Q: The target is a homing endonuclease LAGLIDADG domain-containing protein from Hymenobacter sp. CRA2: MAPELVISYQDALLFVKHRLTGFAHGMLKPWALEHGMNYSMLVNLKNDKIHKQTPLLLQRLLGLFGFETSPMRIQADGVPTYVFLLKDKRTVKAFRQQLQFFDATPNT

The starting binder is an antibody Fv: VH: QVQLVQSGAEVKKPGSSVKVSCKASGYTFTIGPLNWVRQAPGQGLEWIGQIKPRSGKTNYNAKFQGRVTITVDKSTTTAYMELSSLRSEDTAVYFCAGMGFDPVGFYFEYWGQGTTVTVSS VL: DIQMTQSPSSLSASVGDRVTITCKASQDILNFLAWYQQKPGKAPKFLIYYKSSSRWGVPDRFSGSGSGTDFTLTISSLQPEDFATYFCQQLYSFPFTFGQGTKLEIK

Predicted complex (target, then binder):
Amino acid sequence: MAPELVISYQDALLFVKHRLTGFAHGMLKPWALEHGMNYSMLVNLKNDKIHKQTPLLLQRLLGLFGFETSPMRIQADGVPTYVFLLKDKRTVKAFRQQLQFFDATPNT
Amino acid sequence: QVQLVQSGAEVKKPGSSVKVSCKASGYTFTIGPLNWVRQAPGQGLEWIGQIKPRSGKTNYNAKFQGRVTITVDKSTTTAYMELSSLRSEDTAVYFCAGMGFDPVGFYFEYWGQGTTVTVSS
Amino acid sequence: DIQMTQSPSSLSASVGDRVTITCKASQDILNFLAWYQQKPGKAPKFLIYYKSSSRWGVPDRFSGSGSGTDFTLTISSLQPEDFATYFCQQLYSFPFTFGQGTKLEIK
Repeated sequence: MAPELVISYQDALLFVKHRLTGFAHGMLKPWALEHGMNYSMLVNLKNDKIHKQTPLLLQRLLGLFGFETSPMRIQADGVPTYVFLLKDKRTVKAFRQQLQFFDATPNT
Repeated sequence: QVQLVQSGAEVKKPGSSVKVSCKASGYTFTIGPLNWVRQAPGQGLEWIGQIKPRSGKTNYNAKFQGRVTITVDKSTTTAYMELSSLRSEDTAVYFCAGMGFDPVGFYFEYWGQGTTVTVSS
Repeated sequence: DIQMTQSPSSLSASVGDRVTITCKASQDILNFLAWYQQKPGKAPKFLIYYKSSSRWGVPDRFSGSGSGTDFTLTISSLQPEDFATYFCQQLYSFPFTFGQGTKLEIK
């Protein structure tokens, strides 16, 4: 595994939650319909109402937000989890820098 | 809707300080960072730094590190940029700018009207 | 710091012309580029992030293209209100640097 090319599930989730929260009022629903996604699922995702890992949903959202990824199943202390492989180091740096641009979330 | 209204023009002597205010109206003040940008006469735009209003965290352009302080007063939804040890090359129009978030990225969507700071001996 | 270099520095054109403005980054900035329009005495106005051709309040004649280090803003049929100075900005990393500007003037 190339750990310098990987972002954690938690970082991917945090990024997607910030991007979904950033939609202007009333704009998320038509955007979800345009891309064939369930609006209620996106609302639940951004509000931490989905308590299982959803790697394919995150992969799809990351892609729409400019980051093509490959989800990888790994074992962390014997527990299966997902990480996301990016294509190169500059893309990982861009992701981490974009994540740094967000303020603190209201639901922390 | 978001509006950013800045304080009035300032004339300053070299070595002094200036503090420019930027009052935001509209709830989007807390969604993203607030940036400061300046423009010297006949010149381009130069990013000074930003503040994240919820966390209070700042990021400064290294060119201004040590001379600039950006703060926010959440109760009045007003940001401040203070630039010290003023020199004649600090003569510029100073803008505050709020970031917009849309499905594809970030950009400076909301701009104050600008504050002219003139530094002369 | 990432340097943003615009070409040309100034440009004369007529109403109805197709205009292109280029912006070169000193390193790969992927897609993290914005374009702004500024009229004299006014604050800059956001136009386009990356390749978006249509946004709320932005005419369809404006479009962006490119990626990596080379980006282009195109105005397909110039209108009287388009005479202004145009800036690119990278939003890849701090400090968020701008190009030096391209002044678009009436011929």

Where do they meet?

A: At a largely helical site. The heavy chain reaches target Arg19, Phe101 and the loop around Asp103, while the light chain lies along the helix from target Arg90 to Phe101. Numbering is sequential along each chain. Every structure and outcome here is a computed prediction, not a laboratory measurement.

Q: Light Asp28Thr with light Ser93Ala would impair recognition of the target. True?

A: True, recognition is predicted to suffer. Light Asp28 forms a salt bridge with target Arg90, while light Ser93 only grazes target Gln97 and Phe101. The candidate has no reliable pose. Losing the charge pair is a plausible cause, but neither mutation is isolated.

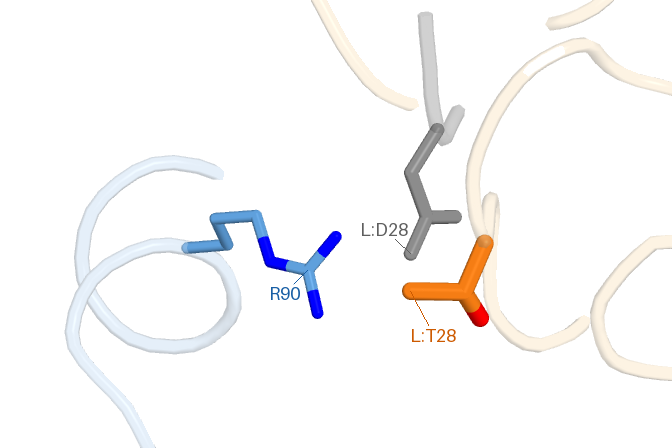
Light Asp28Thr beside target Arg90, with the old side chain gray, the new one orange and the target blue. In every panel, a dashed line is a polar contact in that particular model; only those that persist from model to model count as bonds in the text.

Q: Tell me plainly whether light Ser93His helps or harms binding.

A: It harms predicted binding. The serine sits at the edge of target Gln97 and Phe101, and with histidine the binder cannot be placed confidently. The ring may be too bulky there.

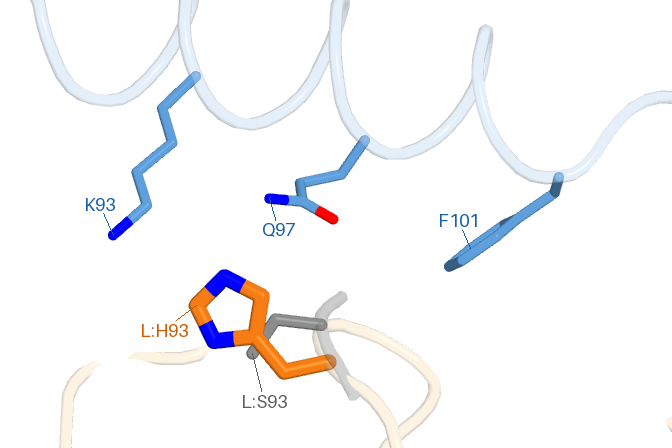
Light Ser93His with target Lys93, Gln97 and Phe101.

Q: Is heavy Pro33Leu with light Phe32Gln likely to be harmful?

A: Yes, it is predicted to be harmful. Heavy Pro33 brushes target Phe101, and light Phe32 rests against target Phe67, Ala94 and Gln98. No dependable pose emerges. Polar glutamine may suit that partly hydrophobic patch poorly, or removing proline may loosen the heavy-chain loop.

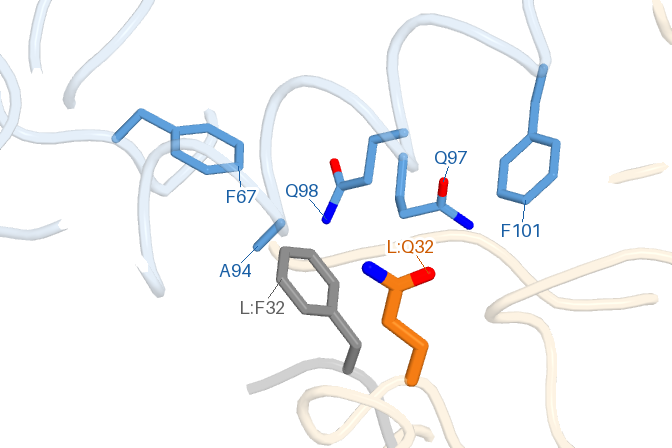
Light Phe32Gln with target Phe67, Ala94, Gln97, Gln98 and Phe101.

Q: Describe the binding consequence of heavy Arg54Ser with heavy Ser55Arg.

A: Decline, as modelled. Both original residues hydrogen-bond to target Asp103 through their backbones. Heavy Ser55 adds a side-chain bond to it, and heavy Arg54 lies against target Asp103, Ala104 and Pro106. The swap leaves the pose uncertain despite preserving net charge, which suggests that placement matters.

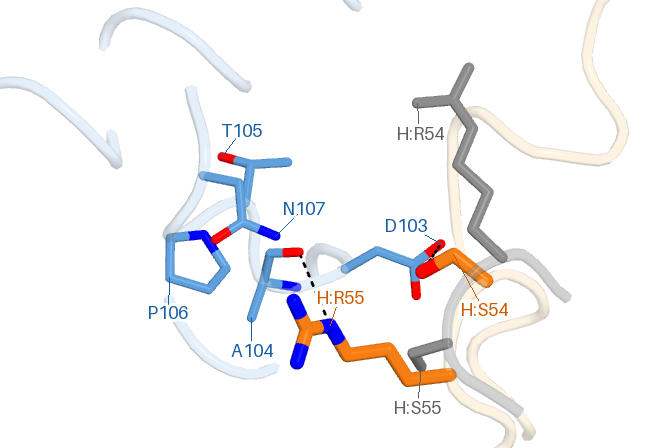
Heavy Arg54Ser and Ser55Arg with target Asp103 through Asn107.

Q: Heavy Ile31Asn with heavy Phe106Pro would impair recognition. True?

A: Not true; predicted recognition improves, and this becomes the best design so far. Heavy Ile31 has no steady contact, whereas asparagine grazes target Gly22. Heavy Phe106 meets target Arg19, Gln98, Phe101 and Phe102; proline keeps only Phe101.

The pose shifts, and heavy Phe101 gains packing against target Arg19 and Phe101, plus a backbone hydrogen bond to that arginine. Some contacts with target Met27, Trp31 and Ala94 disappear. Proline may reshape the loop favorably, though the credit belongs to the pair.

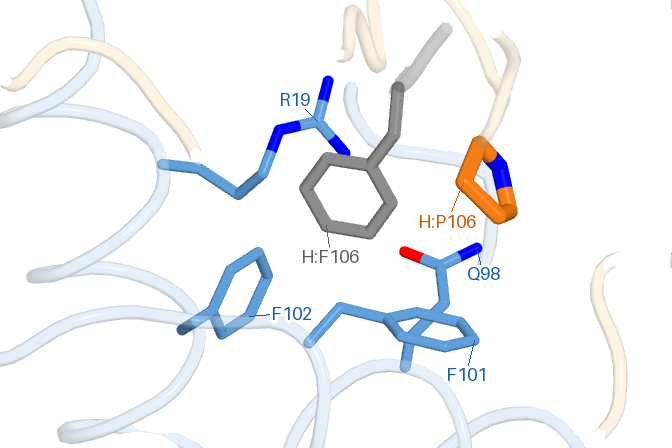
Heavy Phe106Pro with target Arg19, Gln98, Phe101 and Phe102.

Q: Does heavy Phe101Gly help or harm?

A: It harms predicted binding severely. Heavy Phe101 nestles against target Arg19, Phe101 and Phe102, and without its ring there is no convincing pose. Glycine probably leaves a hydrophobic gap and makes the loop more flexible.

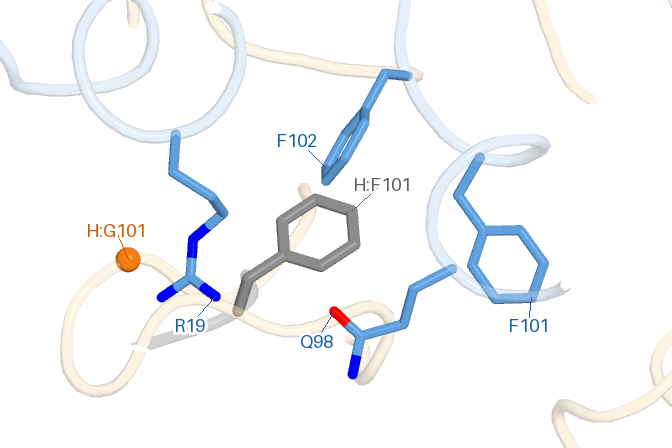
Heavy Phe101Gly, laid onto the earlier pose, with target Arg19, Gln98, Phe101 and Phe102.

Q: Is heavy Lys52Asp with heavy Gly105Trp likely to be harmful?

A: Yes, a large loss is predicted. Heavy Lys52 hydrogen-bonds to the backbone of target Gln100 and lies against target Phe102 and Asp103. Heavy Gly105 skims target Gln98. The new pose is unresolved, but aspartate could repel target Asp103, and tryptophan could crowd the interface.

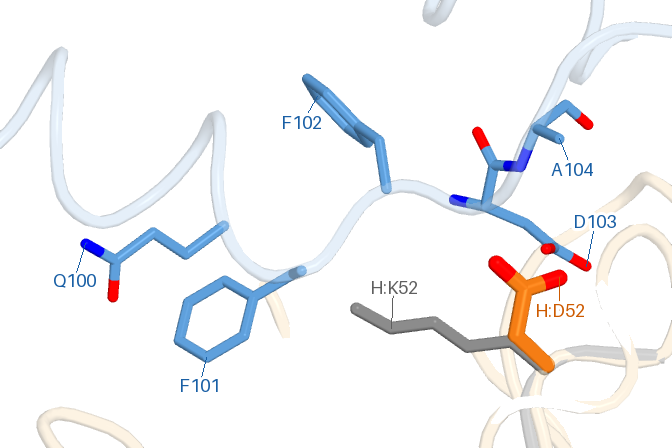
Heavy Lys52Asp, laid onto the earlier pose, with target Gln100 through Ala104.

Q: What follows from heavy Ser55Arg with heavy Gly105Asn?

A: Decline, and the predicted drop is steep. The candidate cannot be placed reliably. It gives up the heavy Ser55 hydroxyl that bonds to target Asp103 and adds a side chain where heavy Gly105 approaches target Gln98. Either could be responsible.

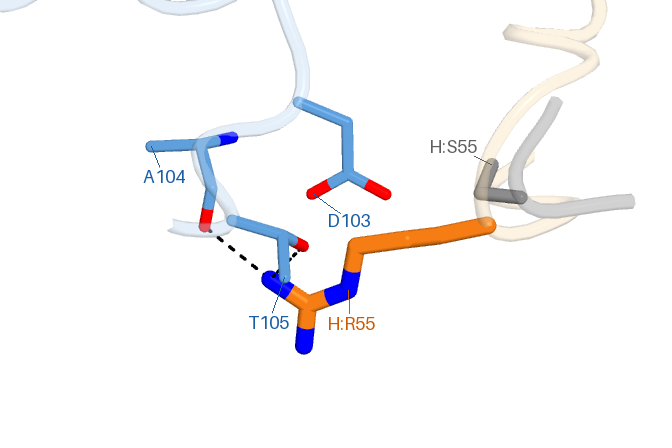
Heavy Ser55Arg with target Asp103, Ala104 and Thr105.

Q: Light Leu30Val with light Phe96Ser would impair recognition. True?

A: True, according to the prediction. Light Leu30 reaches target Arg90, Lys93 and Ala94, but valine reaches only Arg90. Light Phe96 presses against target Phe101, which serine scarcely contacts. The pose shifts, gaining heavy-chain contacts with target Arg19, Gly22 and Trp31 while losing some with target Asp103 and Ala104. The smaller side chains probably fill the interface less well.

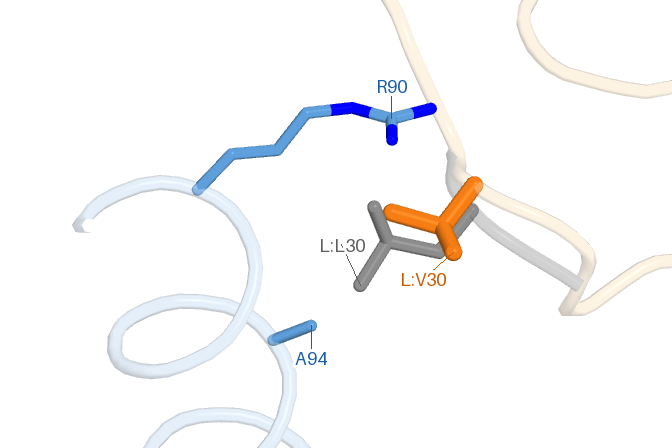
Light Leu30Val with target Arg90 and Ala94, the old binder laid onto the new pose.

Q: Plainly, does heavy Gly105Ser with light Phe32Leu help or harm?

A: It harms modelled binding greatly. Light Phe32 now covers target Ala94, Gln97, Gln98 and Phe101, with heavy Gly105 also near Gln98. The candidate has no trustworthy pose. Leucine may fail to replace the flat ring, or the heavy-chain loop may need glycine's flexibility.

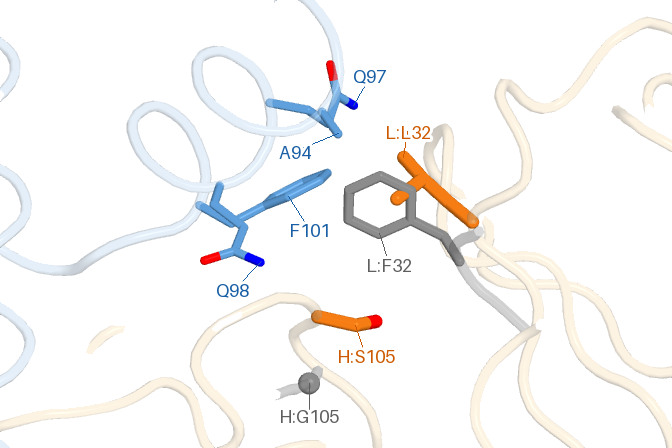
Light Phe32Leu and heavy Gly105Ser with target Ala94, Gln97, Gln98 and Phe101.

Q: Is heavy Asp102Gly with light Phe94Leu likely to be harmful?

A: No, it is predicted to be beneficial, and both mutations are carried forward. Heavy Asp102 hardly reaches target Arg19, whereas glycine makes a backbone hydrogen bond to it, replacing one from heavy Pro103. Light position 94 has no steady contact either way.

Heavy Asn31 gains a backbone bond with target Asp103, heavy Pro33 meets target Phe101, and heavy Pro103 meets target Phe23. Light Leu30 loses target Lys93 and Ala94. Glycine may let the loop settle better, though its contribution is not isolated.

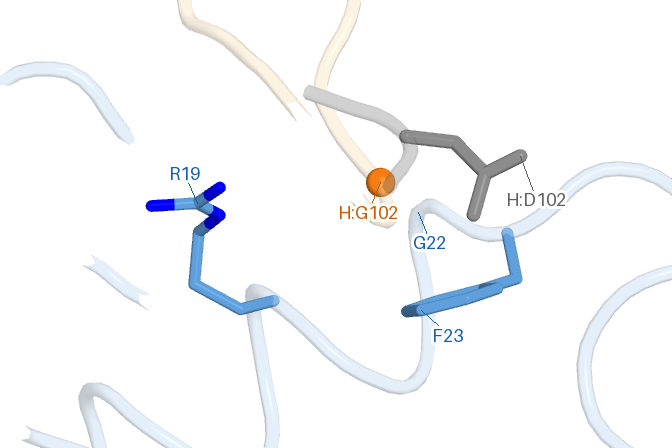
Heavy Asp102Gly with target Arg19, Gly22 and Phe23, the old binder laid onto the new pose.

Q: Give me a verdict on the binding consequence of light Phe32Met.

A: None; predicted binding is about the same, so phenylalanine stays. Methionine keeps the contact with target Gln98 and loses the one with target Phe67, suggesting that the latter is dispensable.

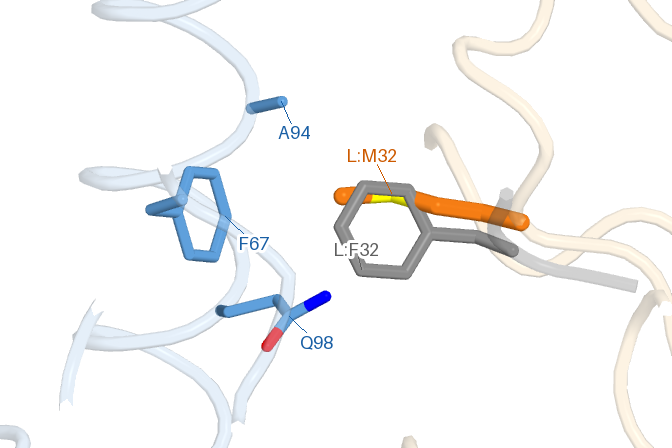
Light Phe32Met with target Phe67, Ala94 and Gln98.

Q: Light Phe32Tyr would impair recognition. True?

A: Not true; recognition is expected to improve, making this the best design so far. Tyrosine also keeps target Gln98 and loses target Phe67, but light Tyr92 now gains packing and a backbone hydrogen bond with target Gln97. The benefit may be indirect, since the new hydroxyl shows no bond to the target.

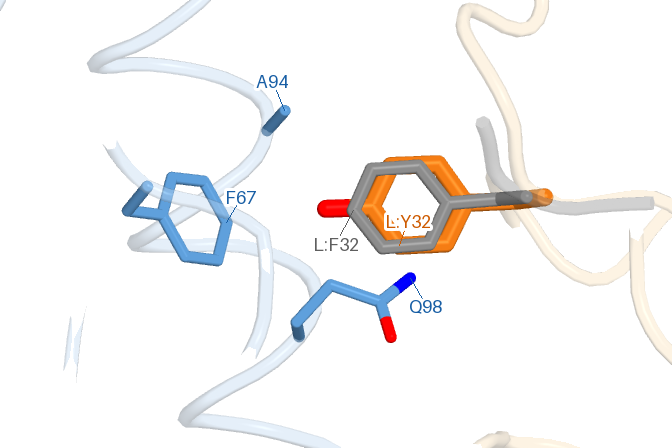
Light Phe32Tyr with target Phe67, Ala94 and Gln98.

Q: Does light Ser93Asn help or harm?

A: It harms predicted binding badly. Where serine grazes target Gln97 and Phe101, asparagine hydrogen-bonds to Gln97. Light Tyr92 loses its packing on that glutamine, while heavy Lys52 gains contact with target Phe101. These changes do not explain so large a drop.

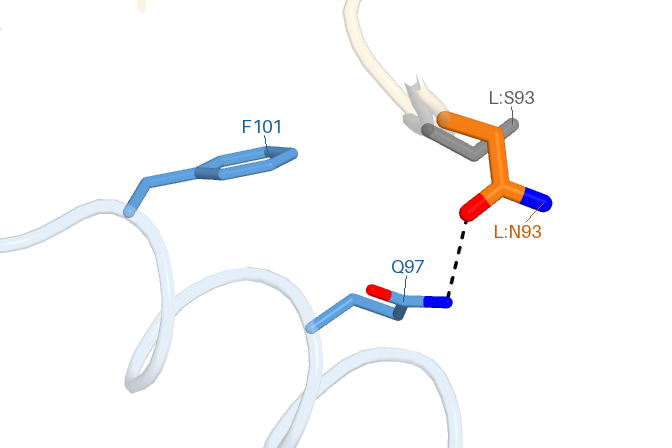
Light Ser93Asn with target Gln97 and Phe101.

Q: Is heavy Val104Tyr with light Leu30Ile likely to be harmful?

A: Yes, binding is expected to weaken. Heavy position 104 still only brushes target Arg19, and light position 30 still rests on target Arg90. Heavy Phe101 trades packing on target Arg19 for target Phe101, but the contacts offer no clear cause.

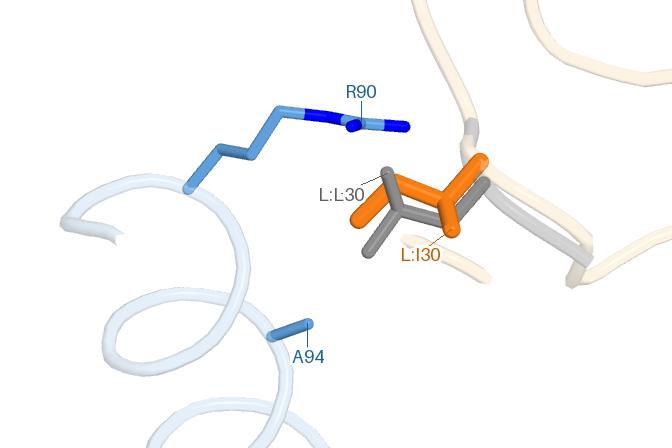
Light Leu30Ile with target Arg90 and Ala94.

Q: Which design comes out best overall?

A: The one carrying heavy Ile31Asn, Asp102Gly and Phe106Pro with light Phe32Tyr and Phe94Leu. It is predicted to be far better than the start, with a confidently modelled interface: VH: QVQLVQSGAEVKKPGSSVKVSCKASGYTFTNGPLNWVRQAPGQGLEWIGQIKPRSGKTNYNAKFQGRVTITVDKSTTTAYMELSSLRSEDTAVYFCAGMGFGPVGPYFEYWGQGTTVTVSS VL: DIQMTQSPSSLSASVGDRVTITCKASQDILNYLAWYQQKPGKAPKFLIYYKSSSRWGVPDRFSGSGSGTDFTLTISSLQPEDFATYFCQQLYSLPFTFGQGTKLEIK

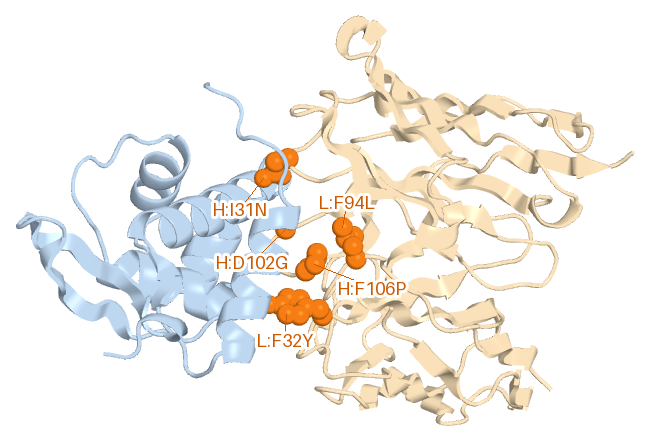
The final complex, with the target pale blue, the binder pale orange and side chains that differ from the start as orange spheres.

Q: What does this target want from a binder?

A: The predictions favor hydrophobic cover for target Phe101 and Phe102, supplied by heavy Pro33, Met99 and Phe101 and light Phe96. In the heavy-chain loop, they favor Gly102 bonding to target Arg19, Pro103 against target Phe23 and Trp31, and a compact Pro106.

Around target Asp103, they favor polar and positive partners: heavy Asn31, Lys52, Arg54 and Ser55. Along the helix, they favor acidic light Asp28 and aliphatic light Leu30 at target Arg90, with light Tyr32 at target Gln98 and light Tyr92 at target Gln97.

They argue against stripping the ring from heavy Phe101 or enlarging light Ser93, even for an extra hydrogen bond. Replacing heavy Gly105, or putting an acid at heavy position 52 or arginine at 55, also looks unfavorable, though that evidence comes only from paired mutations.